# Side-chain swaps in a nanobody against a SpoIIAA-like protein

The target was a SpoIIAA-like protein from *Hymenobacter*.

Target sequence: MRISKHVDQRDGSSCELILDETNKWLHAIWLGYIDPQEAYNGASRFLTAMQELHCPYLLNDNSQLQGPWFDSVEWLRTVWGPQAQQLGLRCIAHVVQPQDLSDEATLAPLSFGPELQLQLFDDVVSAQDWLRAQQAAQAPVAAAQPGSATAN

Starting nanobody (VHH), numbered sequentially: QVQLVESGGGLVQPGGSLRLSCVASGFTTSSDSKNYMGWFRQAPGKEREGLSLIDVNDGRPTSYSDSVKGRFTISRDNAKNTVYLQMNSLKPEDTAVYYCVAVVTVSGPITPYWGQGTQVTVSS

Modelled complex:
Amino acid sequence: MRISKHVDQRDGSSCELILDETNKWLHAIWLGYIDPQEAYNGASRFLTAMQELHCPYLLNDNSQLQGPWFDSVEWLRTVWGPQAQQLGLRCIAHVVQPQDLSDEATLAPLSFGPELQLQLFDDVVSAQDWLRAQQAAQAPVAAAQPGSATAN
Amino acid sequence: QVQLVESGGGLVQPGGSLRLSCVASGFTTSSDSKNYMGWFRQAPGKEREGLSLIDVNDGRPTSYSDSVKGRFTISRDNAKNTVYLQMNSLKPEDTAVYYCVAVVTVSGPITPYWGQGTQVTVSS
Repeated sequence: MRISKHVDQRDGSSCELILDETNKWLHAIWLGYIDPQEAYNGASRFLTAMQELHCPYLLNDNSQLQGPWFDSVEWLRTVWGPQAQQLGLRCIAHVVQPQDLSDEATLAPLSFGPELQLQLFDDVVSAQDWLRAQQAAQAPVAAAQPGSATAN
Repeated sequence: QVQLVESGGGLVQPGGSLRLSCVASGFTTSSDSKNYMGWFRQAPGKEREGLSLIDVNDGRPTSYSDSVKGRFTISRDNAKNTVYLQMNSLKPEDTAVYYCVAVVTVSGPITPYWGQGTQVTVSS
């Protein structure tokens, strides 16, 4: 189910948010040239959608992205991450843009702490497999809660 | 396991130059793995900033951070598992701990490995 889509009128780039009802994760699709302002705007719209969805799983898909996206992780780490976690987000699989190492250069040092896991991937299939593994690990018990390390 | 050793840091005057080196060991890859080396820095009270990465297979660098573009150059010695950062026209705001990074893809996830860091101080 499509939750939102925003198209930049200047160059036709877009950010689309889909609830994948079969796999039970949110899929954020970034297409074309995305600059830092549009990246901040798209990430902010995700938080708005999460106020109603509270989905624990995000597939963030930069596989068709061509621009710089975020130019700094400070806002992601100090503002976006804590808010996303409070709204129920637990796992982010991030598929990096393929044409250069911009995502790796920006995101390699980023951590949201133990409650919200971020993992980078160079392809969608590996990212999906990882999300399925996280779902299987969390679904049998609430062991992913803080202080429950003995459960898994 | 992957180990990275930086060298070449120190004290330099504004407008000066330094060349950092990073030697990798334990860096085991297949030809199908995507592996990168490169440089980050962290100034006091700031987040780590990515400067540039270089693909270890073809030696092509990423775009540089805007703060260093035109002044810094990343390069790699293909034979020695060594990456370099040539820093020219240094400014006081370039004062930071400079970290070598190796980014390794191992069966899906991308994993960064960090060196210990080398201090660069640009002081008038």

All structures and binding outcomes described here were computed by a prediction model, not measured.

## Step 1: D32N + T105I

D32N + T105I left predicted affinity essentially unchanged. In the binder's CDR1, neither D32 nor N32 made lasting contact with the target. In CDR3, I105 rested against target D122, which T105 had only grazed, but a hydrocarbon probably gains little beside a carboxylate. The starting design remained the baseline.

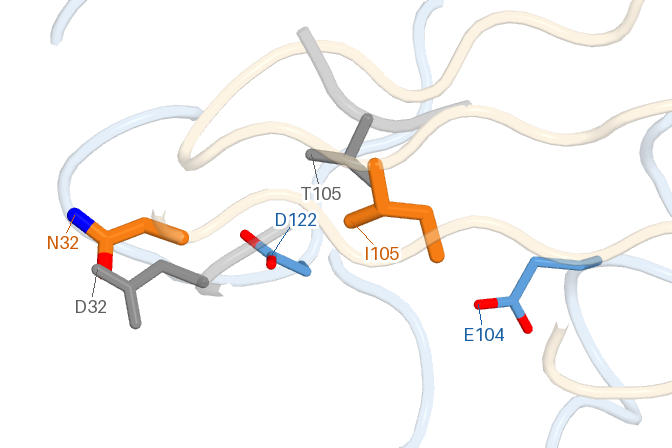
T105I and D32N with target E104 and D122, showing old side chains in gray, new ones in orange and target residues in blue. Dashes in these pictures mark polar contacts in a single prediction; some don't hold up in repeat predictions, and the text doesn't count them.

## Step 2: G108M + P112G

G108M + P112G was predicted to weaken binding severely and was discarded. Binder G108 had skimmed target L120, F121, D122 and S126, while binder P112 lay lightly against target A108. The variant could not be placed reliably. Methionine may have crowded a close approach, and replacing proline with glycine may have loosened CDR3.

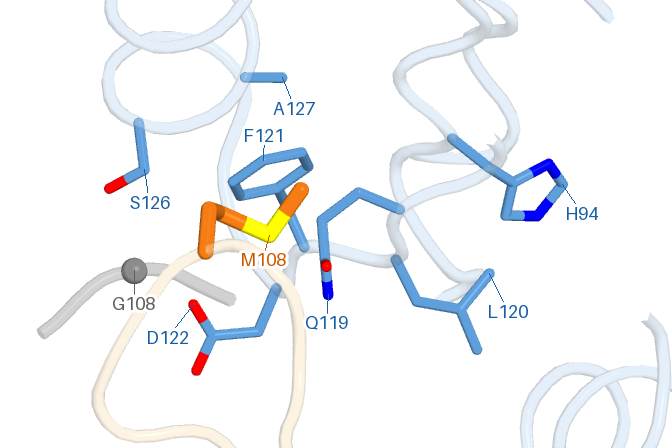
G108M superimposed on the baseline pose, with target Q119 to D122 and S126.

## Step 3: L53E + P112L

Predicted affinity decreased with L53E + P112L, so the baseline stood. L53, in CDR2, had nestled against target L101, E104 and A105, whereas the variant had no dependable binding mode. Glutamate would bring negative charge to a partly hydrophobic patch beside the acidic E104, a plausible penalty, although losing binder P112 may also have mattered.

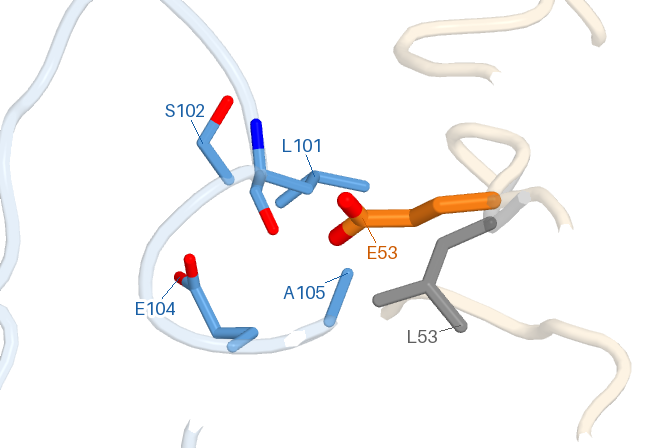
L53E overlaid on the baseline pose, with target L101, S102, E104 and A105.

## Step 4: K34T + Y36K

The CDR1 swaps K34T + Y36K were expected neither to help nor to hurt, and were not kept. T34 gave up the faint contact of K34 with target D122. K36 preserved the tyrosine's packing against target L101 and added a salt bridge to target E104. That bridge may only have offset the loss of the aromatic ring or of K34.

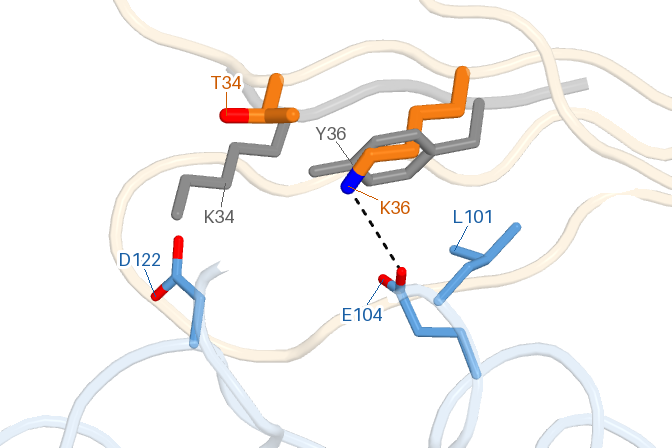
Y36K and K34T with target L101, E104 and D122.

## Step 5: L53F + I110F

L53F + I110F was predicted to diminish binding sharply and was rejected. Binder I110 had fitted against target V96, L120, F121 and D122, while its backbone hydrogen-bonded to Q119 and paired with the backbone of L120 in a target strand. No trustworthy complex emerged for the variant. A rigid ring may have disrupted this close fit, but the step did not separate that from the effect of L53F.

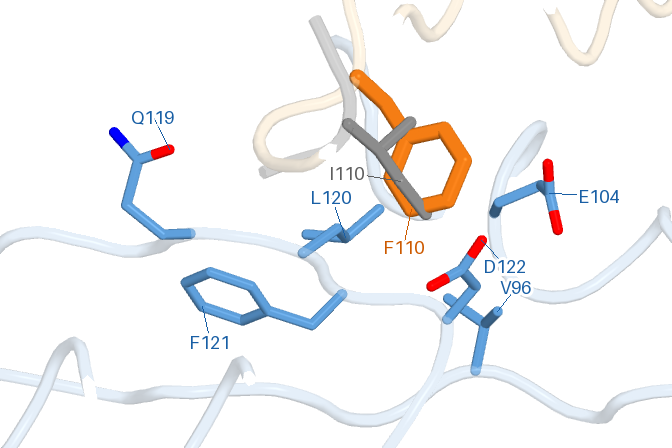
I110F with target V96, E104 and Q119 to D122.

## Step 6: S107N + T111N

S107N + T111N was predicted to strengthen binding and became the baseline. Neither original CDR3 residue had engaged the target consistently. Afterward, the backbone of N107 hydrogen-bonded to target S126, and N111 hydrogen-bonded to target Q119. These bonds flanked binder I110 and plausibly secured the loop along the target strand, though the share of each swap was unresolved.

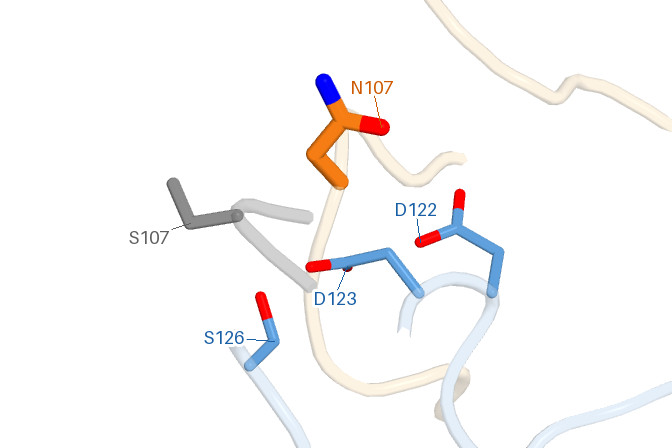
S107N with target D122, D123 and S126, the previous binder superimposed on the new pose.

## Step 7: T105V + V106I

T105V + V106I was expected to hurt binding and was dropped. V105 leaned on target D122, which the threonine had scarcely reached, and binder position 106 made no stable contact before or after. The contacts did not explain the decline, especially as isoleucine at 105 had been tolerated in step 1.

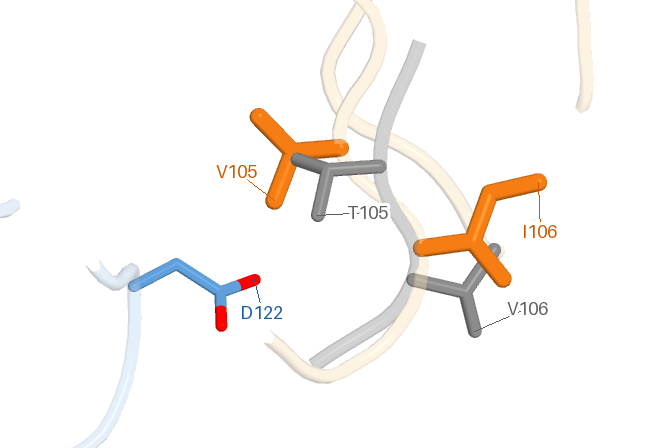
T105V and V106I with target D122.

## Step 8: G108H + I110E

Predicted affinity decreased steeply with G108H + I110E, leaving the baseline in place. In that baseline, the backbone of binder G108 hydrogen-bonded to target D122 and D123, and binder I110 still lay against target V96 and the strand. The variant's position was uncertain. Glutamate would probably bury a charge among hydrophobic residues near the acidic D122, while histidine could obstruct the close backbone approach that glycine allowed.

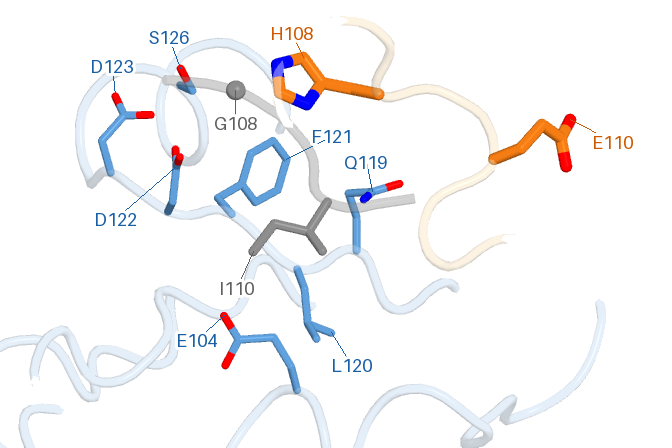
I110E and G108H overlaid on the baseline pose, with target E104, Q119 to D123 and S126.

## Step 9: V106N + I110W

V106N + I110W was predicted to weaken binding greatly and was set aside. No reliable arrangement on the target was found. Because binder V106 had lacked persistent contacts, I110W was the likelier cause. As with phenylalanine in step 5, an aromatic side chain was probably too bulky for the space beside target V96 and L120.

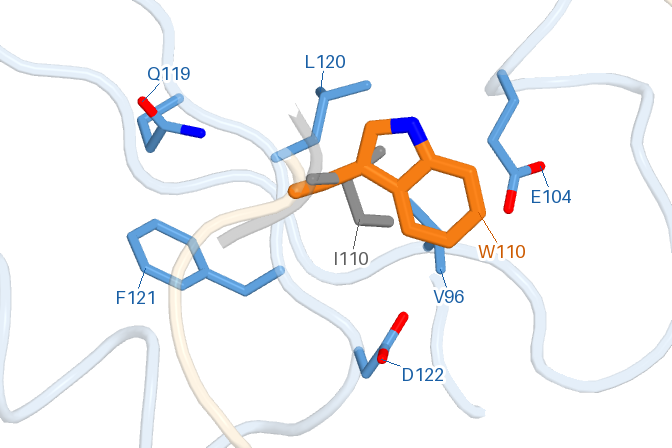
I110W with target V96, E104 and Q119 to D122.

## Step 10: K34R + L53F

K34R + L53F was predicted to boost binding, and both swaps were carried forward. K34 had rested on target D122. R34 instead lay against target V96, hydrogen-bonded to the backbone of target Q97 and D100, and formed a salt bridge with target E104. Arginine's broad guanidinium group suits such a cluster of acceptors.

F53 kept the leucine's contacts with target L101 and A105 and also reached E104. Either swap could have contributed, and the tolerance of F53 here pointed to I110F as the main liability in step 5.

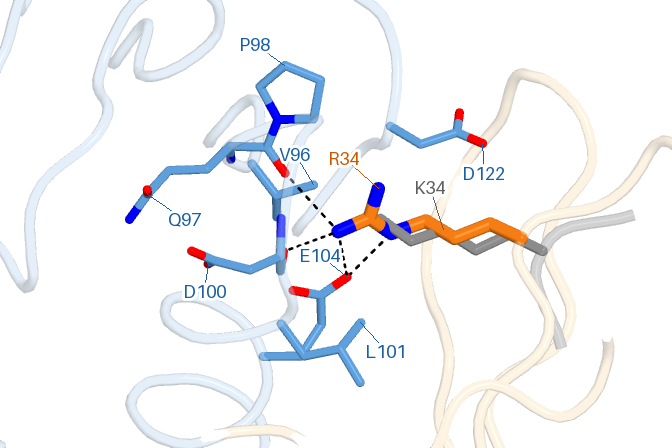
K34R with target V96, Q97, D100, E104 and D122.

## Step 11: R34S + N107S

R34S + N107S was expected to hurt binding badly and was not adopted. The variant could not be docked with confidence. Serine is too short to reproduce the network of binder R34 and has no charge to pair with target E104. The second swap removed N107, which in the baseline touched target D123 and bonded through its backbone to target D122 and S126. Both losses may have counted.

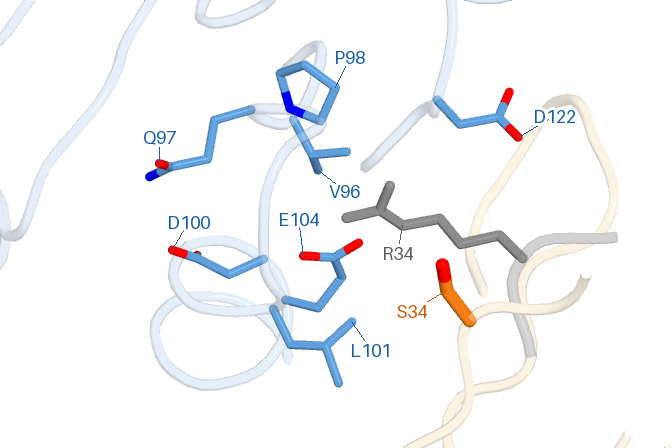
R34S with target V96, Q97, D100 and E104.

## Step 12: T105I + N107S

With T105I + N107S, predicted affinity decreased sharply, and the baseline was retained. I105 contacted target D122 as T105 now did. S107 kept the backbone bond to target D122 and hydrogen-bonded to D123, but lost the bond to S126. Farther away, binder R34 lost its bonds to the backbone of target Q97 and D100. Since T105I had appeared harmless in step 1, N107S was the stronger suspect, although I105 might have interfered with the newer R34.

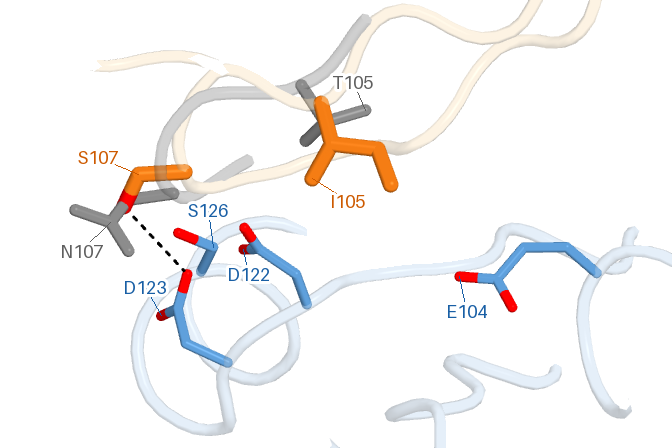
N107S and T105I with target E104, D122, D123 and S126.

## Step 13: G108M + P109Y

G108M + P109Y was predicted to diminish binding and was discarded. Y109 retained the proline's contacts with target Q119 and F121 and extended to W130. M108, however, only brushed the target and lacked the glycine's backbone bonds to target D122 and D123. Binder N107 also lost its bond to D122, and binder E47 its salt bridge to target R77. New contacts, including some elsewhere in the interface, apparently did not repay these polar losses.

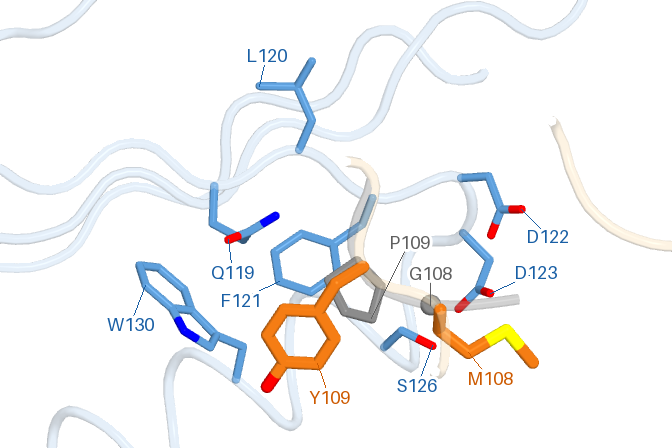
G108M and P109Y with target Q119, F121, D122, D123 and W130.

## Step 14: Y36H + F53Y

Y36H + F53Y was predicted to weaken binding, so neither swap was kept. H36 held the contact with target L101 and added E104, but Y53 withdrew from both and retained only target A105. Binder N107 and G108 lost backbone bonds to target D122 and D123, respectively, and binder R48 left target P109. The added hydroxyl may have suited the L101 patch poorly, though H36 could have shared responsibility.

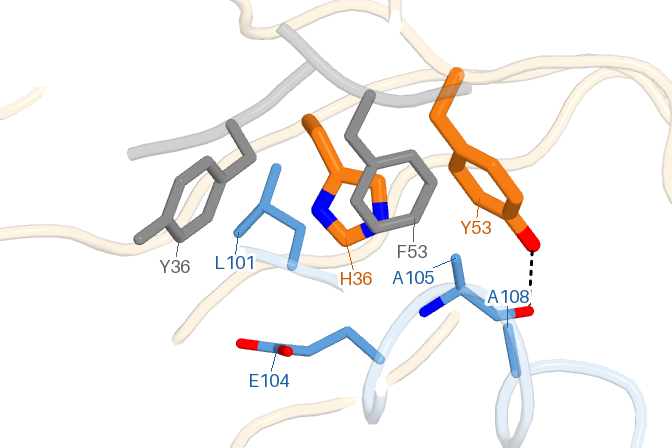
F53Y and Y36H with target L101, E104, A105 and A108.

## Step 15: N57R + D58T

Predicted affinity increased with N57R + D58T, which became the baseline. Neither CDR2 position contacted the target steadily, before or after. The gains appeared in the framework: binder G50 formed a backbone-to-backbone hydrogen bond with target A105, binder Y64 bonded to the backbone of target L101, and binder E47 met target V73. Binder T62 no longer touched L101. The effect was probably indirect, perhaps through a shift in CDR2 or a more positive charge facing an acidic site.

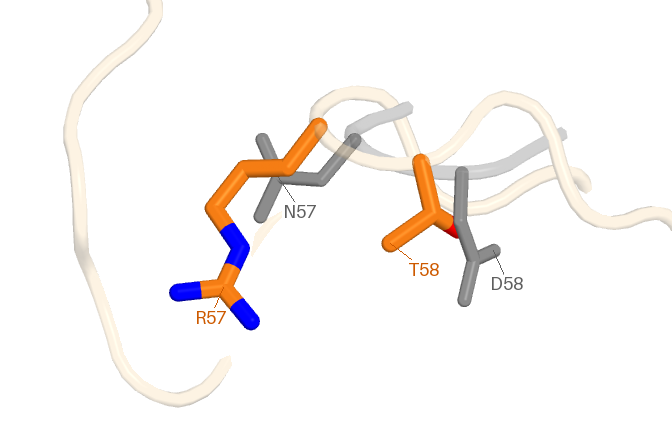
N57R and D58T, with no target residue near enough to be shown.

## Step 16: F53L + T105R

F53L + T105R was expected to hurt binding and was rejected. L53 touched target L101 and A105, as F53 had. R105 hydrogen-bonded to the backbone of target Q97 and D100 and formed a salt bridge with E104, but binder R34 lost those same interactions. The two arginines seemed to compete for one site, so the new bonds merely replaced existing ones. The smaller side chain at 53 may have added to the cost.

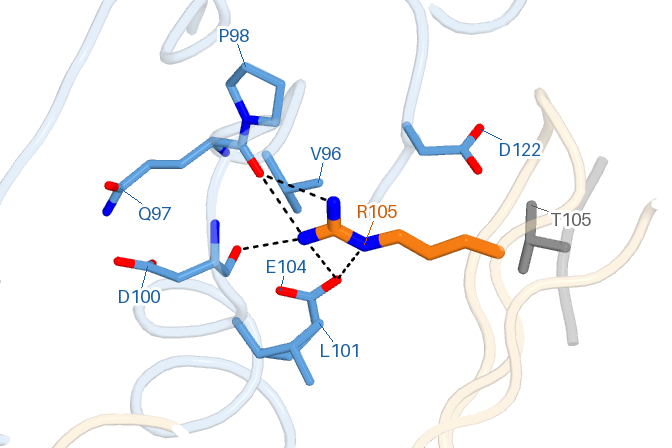
T105R with target Q97, D100, L101, E104 and D122.

## The resulting design

The best design came from step 15 and carried K34R + L53F + N57R + D58T + S107N + T111N. It was predicted to bind far more strongly than the starting nanobody, and its interface was modelled with confidence.

Final sequence: QVQLVESGGGLVQPGGSLRLSCVASGFTTSSDSRNYMGWFRQAPGKEREGLSFIDVRTGRPTSYSDSVKGRFTISRDNAKNTVYLQMNSLKPEDTAVYYCVAVVTVNGPINPYWGQGTQVTVSS

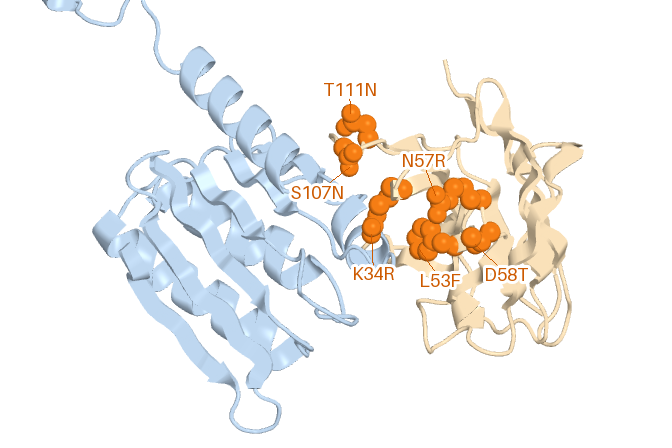
The whole final complex, with the target in pale blue, the binder in pale orange and side chains that differ from the start as orange spheres.

## What the target wants from a binder

Because every swap was made in a pair, preferences at single positions are inferences. The predictions favored a CDR3 lying closely along target Q119 to D123 and S126. This called for the branched aliphatic I110, glycine at 108 for backbone hydrogen bonding, and asparagines at 107 and 111, with binder P109 resting on target Q119 and F121.

Around target V96 to A105, the predictions favored a single arginine, at binder position 34, to engage the loop backbone and E104. Binder Y36 and the nonpolar ring of F53 covered target L101. Framework residues F40, R48 and W114 gathered around target P109, binder E47 paired with target R77, and binder G50 and Y64 bonded to the target backbone, although none of these was varied. Outside the contact surface, arginine at 57 and threonine at 58 were favored together.

The predictions argued against aromatic or acidic residues at binder position 110, bulky side chains at 108, glutamate or tyrosine at 53, serine in place of R34 or N107, and a competing arginine at 105. Added contacts were not favored when they came at the expense of the CDR3 backbone bonds or the R34 network.